Scientist: How can a minibinder cover exposed hydrophobic side chains while satisfying the polar groups between them? That is the problem on this peptidyl-prolyl cis-trans isomerase from Pseudomonadota.

The target sequence is: MTLVQPGSFLTLHYRLSGPDGVAFIDTFAAQPATLSLGAGELSPALEERLIGLREGERAVFDLPAGVAFGERQPQMVQWVARKLLDELATPDQRWTVGDVVQFPTPDGTGTYAGTVRDVREDGAVLFDFNHPLAGQPVRFEVHIIGVL

The starting binder is: GSFVMDAEKMVRKVRRILEIAGLTAEEIGRAHEEPDEESLRILEEVRRKAMAEGEEADDIGLVALIMYLHYLDQQ

The predicted pose of the binder on its target:
Amino acid sequence: MTLVQPGSFLTLHYRLSGPDGVAFIDTFAAQPATLSLGAGELSPALEERLIGLREGERAVFDLPAGVAFGERQPQMVQWVARKLLDELATPDQRWTVGDVVQFPTPDGTGTYAGTVRDVREDGAVLFDFNHPLAGQPVRFEVHIIGVL
Amino acid sequence: GSFVMDAEKMVRKVRRILEIAGLTAEEIGRAHEEPDEESLRILEEVRRKAMAEGEEADDIGLVALIMYLHYLDQQ
Repeated sequence: MTLVQPGSFLTLHYRLSGPDGVAFIDTFAAQPATLSLGAGELSPALEERLIGLREGERAVFDLPAGVAFGERQPQMVQWVARKLLDELATPDQRWTVGDVVQFPTPDGTGTYAGTVRDVREDGAVLFDFNHPLAGQPVRFEVHIIGVL
Repeated sequence: GSFVMDAEKMVRKVRRILEIAGLTAEEIGRAHEEPDEESLRILEEVRRKAMAEGEEADDIGLVALIMYLHYLDQQ
């Protein structure tokens, strides 16, 4: 019987969801994930809940608001002018509240996700770059498949 | 839906704003991270310089935020 410890390399199914029950991540319908504890792949609060679980164990954790993904930061919510949207995307692209848009990093090697929260009459769009679960309580459901 | 913005065009926009501002990505990112009086002054000066060169005010805000997020990832 192998226990999850700091530094463990493990495989697991997991699901992260907010108060509305909609999953932000859900591996149960797909392949298990692999995880190196301490590598920054999950927030420290989520990794802490995994310590001491056994191979084959299933668990559900309810974390208070702000514990897993911090608080919402107002400076991460930003209007973007229509002109720039037309330059970066297809001109006349229509934006709908709830759309998720990937904005390239400064060096072009990755992206940051912004969620559309509002569309202004002049065509500007309000993007929210906070983690979707920031400031919210989080349900963390796990099934430990293997501990290496 | 789900969308991806053009990477080359975004990089060019970022580079343009940095060149106008005369600041590094780190300097702009740090200013956005710490919303105190000095940080707001730095960002407002970036805005003013860029708008004088024809950039849109809202675009500077987006660029500053992207630099901030990238700065956080480098920590």

Colleague: Every structure and binding verdict here is a prediction from modelling, with nothing measured. Each step is compared with the parent sequence, the best design so far.

Scientist: Are L62V, I66V and L72K a help, a hindrance, or neither?

Colleague: Neither, by prediction, so the parent sequence stays. In helix 4, Val62 still meets target Val80, Phe103 and Phe129. Val66 keeps target Pro106 but trades Tyr112 and Phe129 for Thr105. Position 72 hardly participates either way.

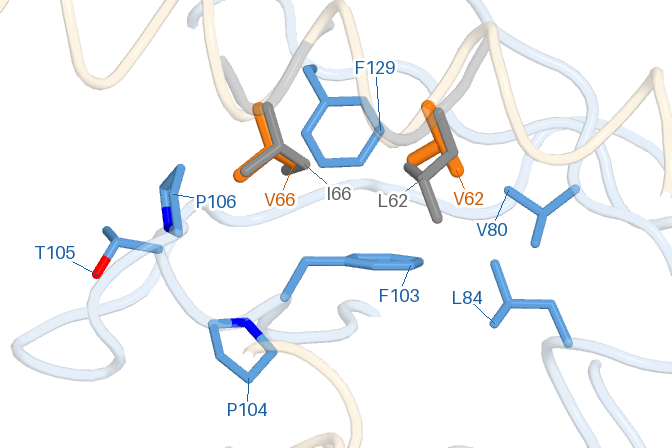
I66V and L62V near target Val80, Phe103, Pro106 and Phe129, with old side chains gray, new ones orange and target residues blue. Here and below, any dashes link polar atoms that lie close in one sampled model; some don't hold up in repeat predictions, and the text doesn't count them.

Scientist: I need something at least as good as the parent sequence. Do M5S, D58I and I66V clear that bar?

Colleague: No, they are predicted to fall far short, with no reliable pose. Met5 normally reaches from its loop to target Leu88, Trp95, Val101 and Phe103. Small, polar serine probably cannot fill that hydrophobic pocket, though the helix 4 substitutions may contribute.

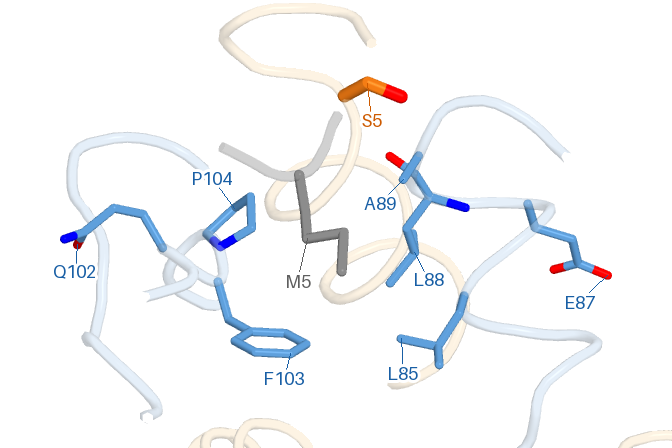
M5S overlaid on the earlier pose, near target Leu88, Ala89 and Phe103.

Scientist: Does the L62M, D73F variant bind more tightly?

Colleague: No, less tightly in the model. Both helix 4 positions lose steady contact, including the hydrogen bond from binder Asp73 to target Tyr112, which phenylalanine's side chain cannot make. Binder Ile66 also leaves that tyrosine.

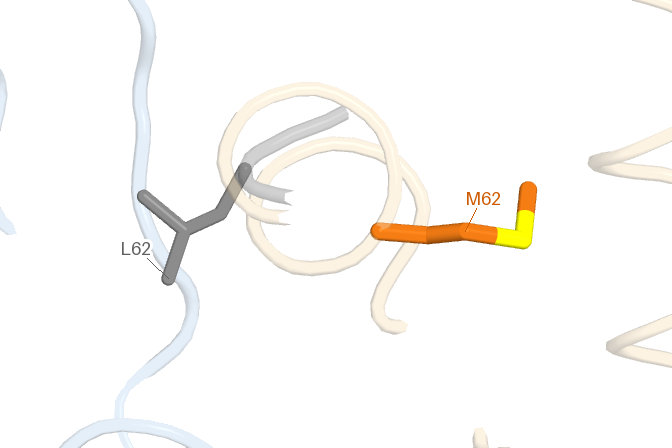
L62M with the old binder overlaid on the new pose and no target residue near enough to draw.

Scientist: What is the expected effect of K9R with L69F?

Colleague: They are expected to diminish binding. In helix 1, Arg9 loses lysine's hydrogen bond to the target's Glu87 backbone. Phe69 keeps leucine's partners, but binder Ile66 and His70 lose some packing, perhaps because the ring crowds helix 4.

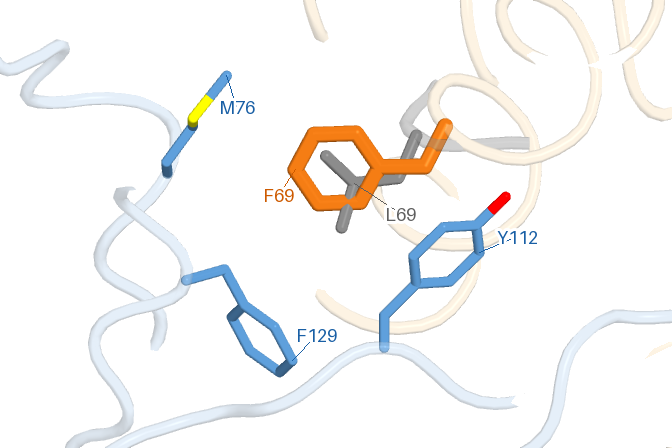
L69F beside target Met76, Tyr112 and Phe129.

Scientist: What is your verdict on V11A with H32Y?

Colleague: Neither help nor hindrance to predicted binding. Position 11 in helix 1 only grazes the target, and Tyr32 in helix 2 reproduces histidine's hydrogen bond to the target's Gln75 backbone. Binder Gly1 loses its hydrogen bonds without evident net cost.

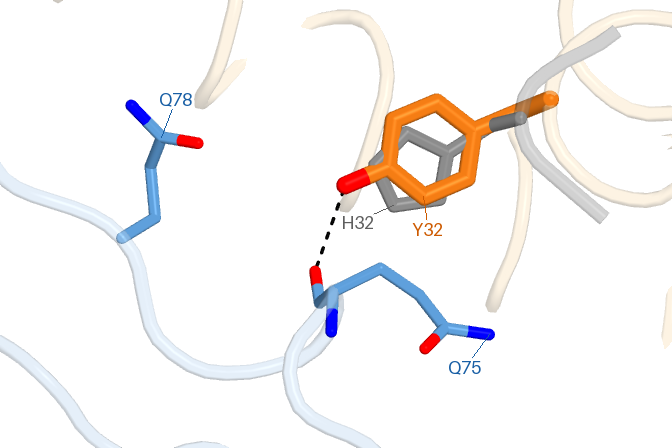
H32Y beside target Gln75 and Gln78.

Scientist: Do F3R, P35Q and L65V measure up to the parent sequence?

Colleague: Yes, they are predicted to surpass it, and all carry forward. Arg3 gives up phenylalanine's packing against target Trp95 and Val101 but hydrogen-bonds to Gln93. Loop residue Gln35 reaches target Gln75, and Val65 in helix 4 adds target Gln78. No substitution can take sole credit.

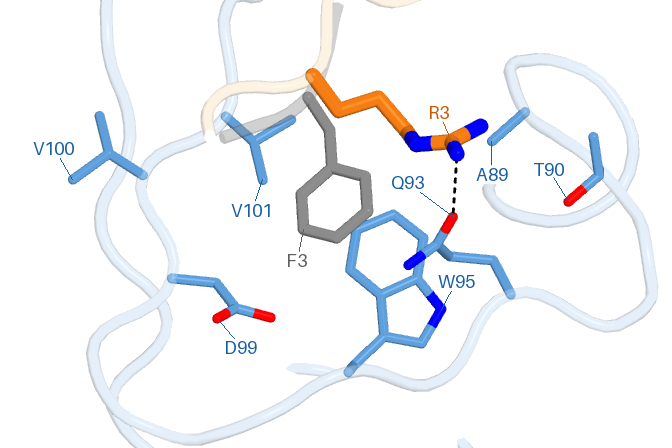
F3R among target Gln93, Trp95, Asp99 and Val101.

Scientist: Do R3P and E56F tighten binding?

Colleague: No, modelled binding is far weaker. Pro3 loses the hydrogen bond to target Gln93, and Phe56, in another loop, loses glutamate's contact with target Ala81. Proline may constrain the backbone and phenylalanine may sit exposed, but the contacts hardly explain so large a drop.

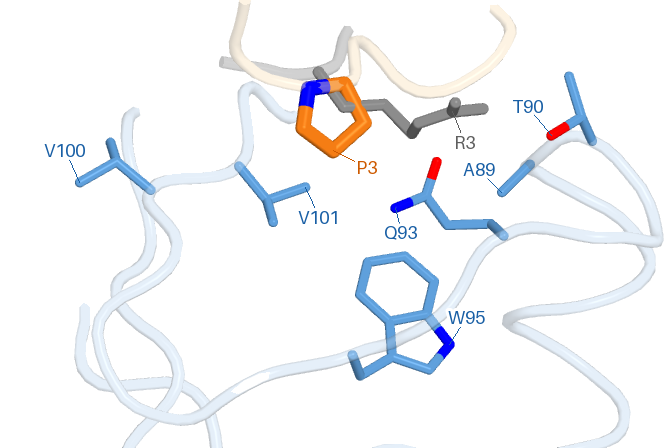
R3P near target Gln93, Trp95 and Val101.

Scientist: Briefly, what should R3N with D73M do?

Colleague: Weaker binding is expected. Asn3 still hydrogen-bonds to target Gln93. Met73 touches target Tyr112 without aspartate's hydrogen bond, and the binder's Leu69 backbone loses its bond there too. A new one from binder His70 may not compensate.

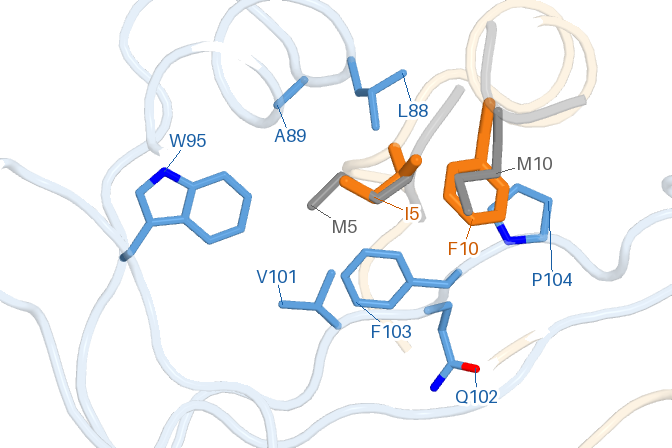
M5I and M10F among target Leu88, Val101, Phe103 and Pro104.

Scientist: That pairing of M5I with M10F is a separate step, and it comes just before R3N with D73M. What is its expected effect on the same parent sequence?

Colleague: Essentially none on predicted binding. Ile5 keeps target Leu88, Val101, Phe103 and Pro104 but loses Ala89, Trp95 and the backbone bond to Gln102. Phe10 in helix 1 adds target Phe103, possibly offsetting that. Neither this variant nor the R3N one carries forward.

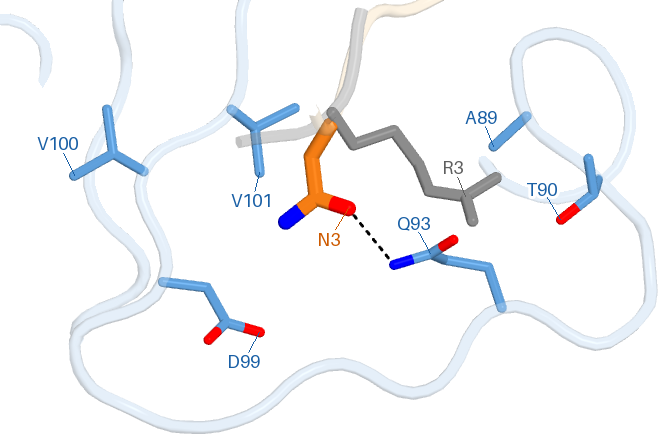
R3N near target Gln93, Asp99 and Val101.

Scientist: Do A7W and M10W clear the bar?

Colleague: No, the prediction falls far short. Both helix 1 tryptophans add contacts, Trp7 with target Gly108 and Trp10 through a hydrogen bond to the target's Pro104 backbone. However, binder Met5 leaves Pro104 and Asp6 loses packing against target Leu88. The bulky pair may displace the neighboring loop.

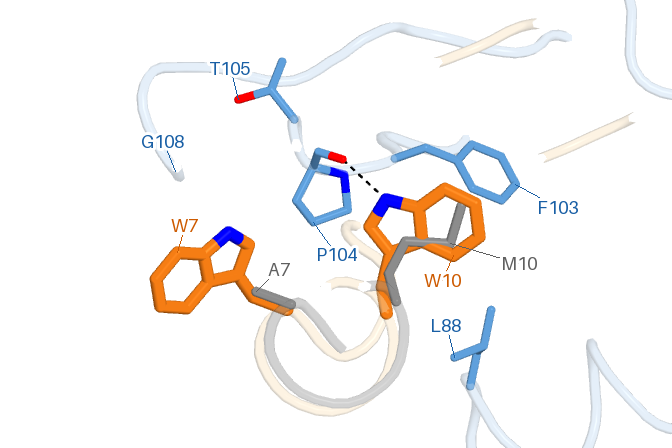
M10W and A7W near target Leu88, Pro104 and Gly108.

Scientist: Is binding tighter with E33D and Q35F?

Colleague: No, it is predicted to be looser. Position 33 in helix 2 still brushes target Gln75, and Phe35 rests against it as glutamine does. The contacts do not explain the loss.

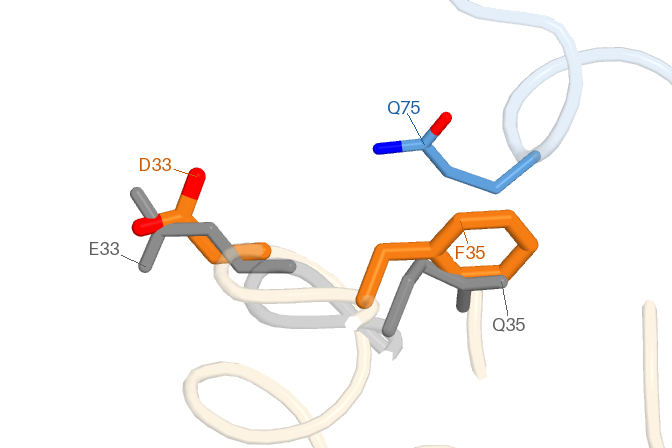
Q35F and E33D beside target Gln75.

Scientist: What effect should I expect from A7L with Y68W?

Colleague: Expect diminished binding. In helix 4, Trp68 adds target Gln75 but loses tyrosine's hydrogen bond to target Gln73. Leu7 reaches target Gly108 while Met5 slips off target Pro104, echoing the Trp7 variant and suggesting limited room at position 7.

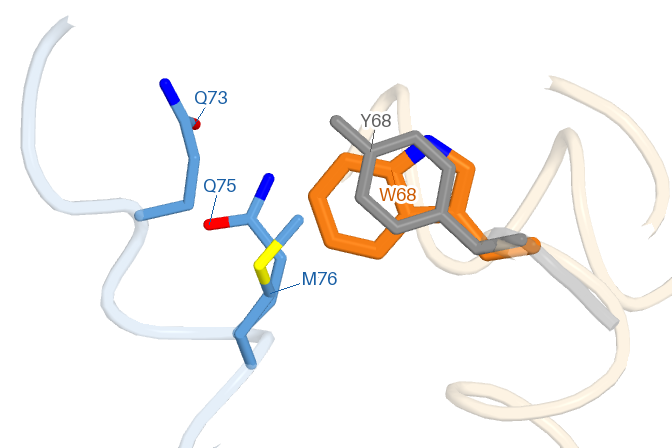
Y68W beside target Gln73, Gln75 and Met76.

Scientist: Do S2E, Q35L and D58L help or hinder?

Colleague: Neither, really, in the prediction. Loop residue Glu2 gains a hydrogen bond to target Gln102, while Leu35 leaves target Gln75. Leu58 gives up aspartate's salt bridge to target Arg120 but stays against Trp79 and Ala81. Gains and losses may cancel.

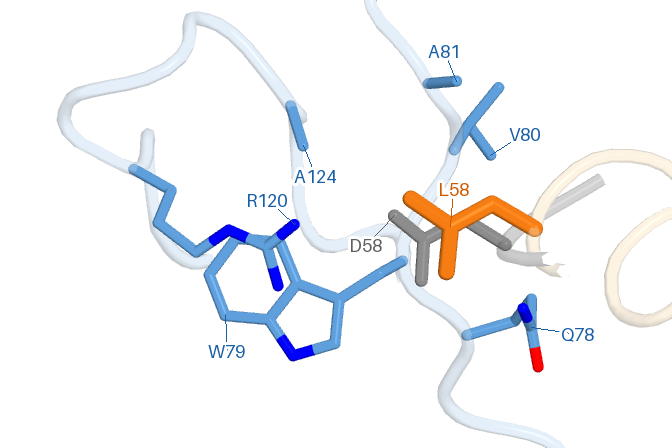
D58L near target Trp79, Ala81 and Arg120.

Scientist: Is E33A with M67L at least as good as the parent sequence?

Colleague: Yes, it is predicted to be better, and becomes the parent sequence. Leu67 in helix 4 settles against target Pro106, which methionine only skims, while Ala33 remains marginal near target Gln75. Branched leucine may fit the proline ring better, though removing glutamate's charge could also matter.

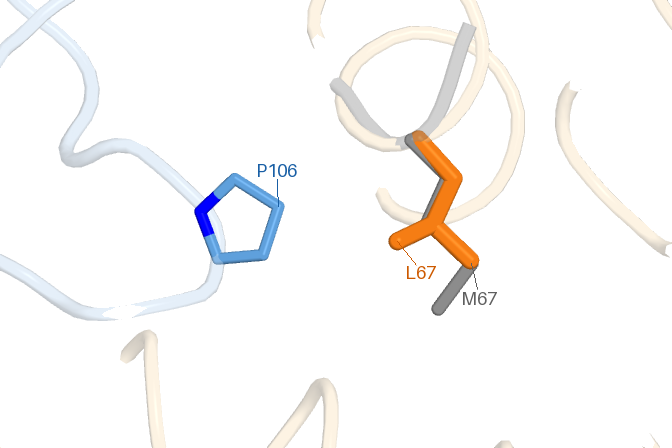
M67L beside target Pro106.

Scientist: Does the D58M, Y68S variant hold the target more tightly?

Colleague: Yes, more tightly by prediction, and both substitutions carry forward. Met58 lies against target Trp79 and Ala81 without the Arg120 salt bridge. Ser68 sheds tyrosine's hydrogen bond and most of its packing, while binder Ala33 and Gln35 engage target Gln75. Flexible methionine may suit the aromatic surface, or the smaller serine may let its neighbors approach.

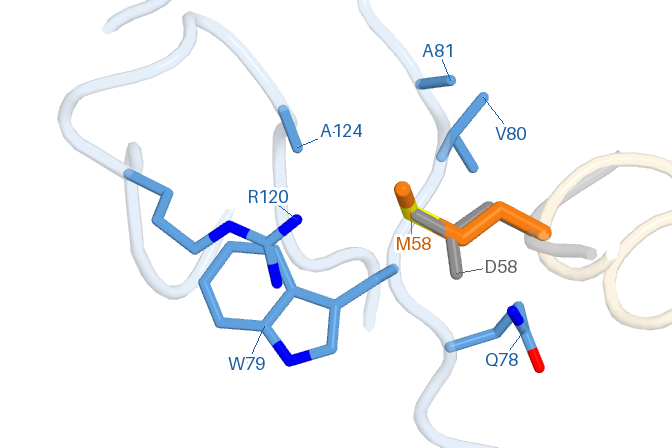
D58M near target Trp79, Ala81 and Arg120.

Scientist: What is expected from D6P, Q35N and L62M?

Colleague: They are expected to reduce binding. Loop residue Pro6, lacking an amide hydrogen, loses the backbone bond to target Leu88, and Met5 leaves target Trp95. Asn35 keeps target Gln75, and Met62 adds target Leu84. The lost bond is a plausible cause, although both variants containing L62M fare worse.

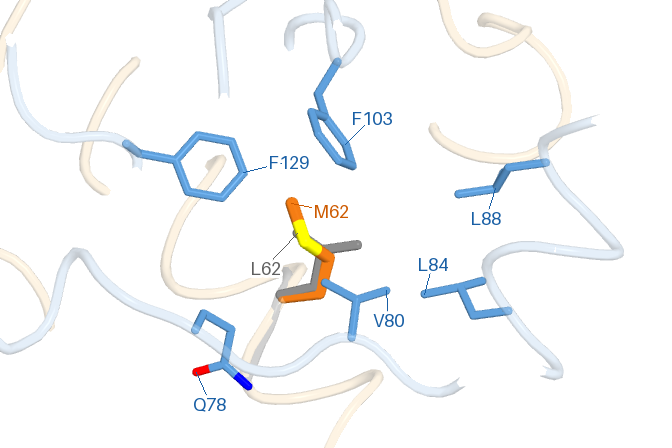
L62M among target Val80, Leu84, Phe103 and Phe129.

Scientist: Which design ranks best overall?

Colleague: The one carrying F3R, E33A, P35Q, D58M, L65V, M67L and Y68S. It is predicted to bind far better than the start, with a confidently modelled interface.

Its sequence is: GSRVMDAEKMVRKVRRILEIAGLTAEEIGRAHAEQDEESLRILEEVRRKAMAEGEEAMDIGLVAVILSLHYLDQQ

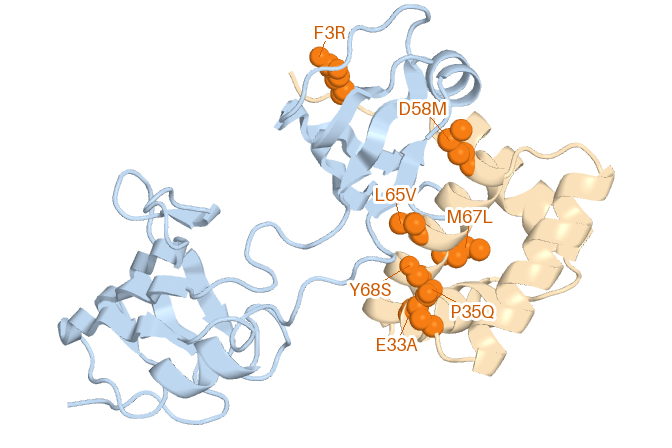
The whole final complex, with the target pale blue, the binder pale orange and side chains differing from the start as orange spheres.

Scientist: So what does this target want from a binder?

Colleague: The predictions favor hydrophobic anchors bordered by hydrogen bonds. Binder Met5 fills the pocket around target Leu88, Trp95 and Phe103, while its loop makes backbone bonds to target Gln102 and Leu88. In helix 4, aliphatic Leu62, Val65, Ile66, Leu67 and Leu69 cover target Phe103, Pro106, Tyr112 and Phe129, and binder His70 and Asp73 hydrogen-bond to that tyrosine. At the binder's edges, they favor Arg3, Gln35, Met58 and small residues at 33 and 68.

They disfavor variants with serine at 5, proline at 3 or 6, bulk at 7, methionine at 62 or hydrophobic replacements for Asp73. Because the substitutions come in groups, each preference remains an inference.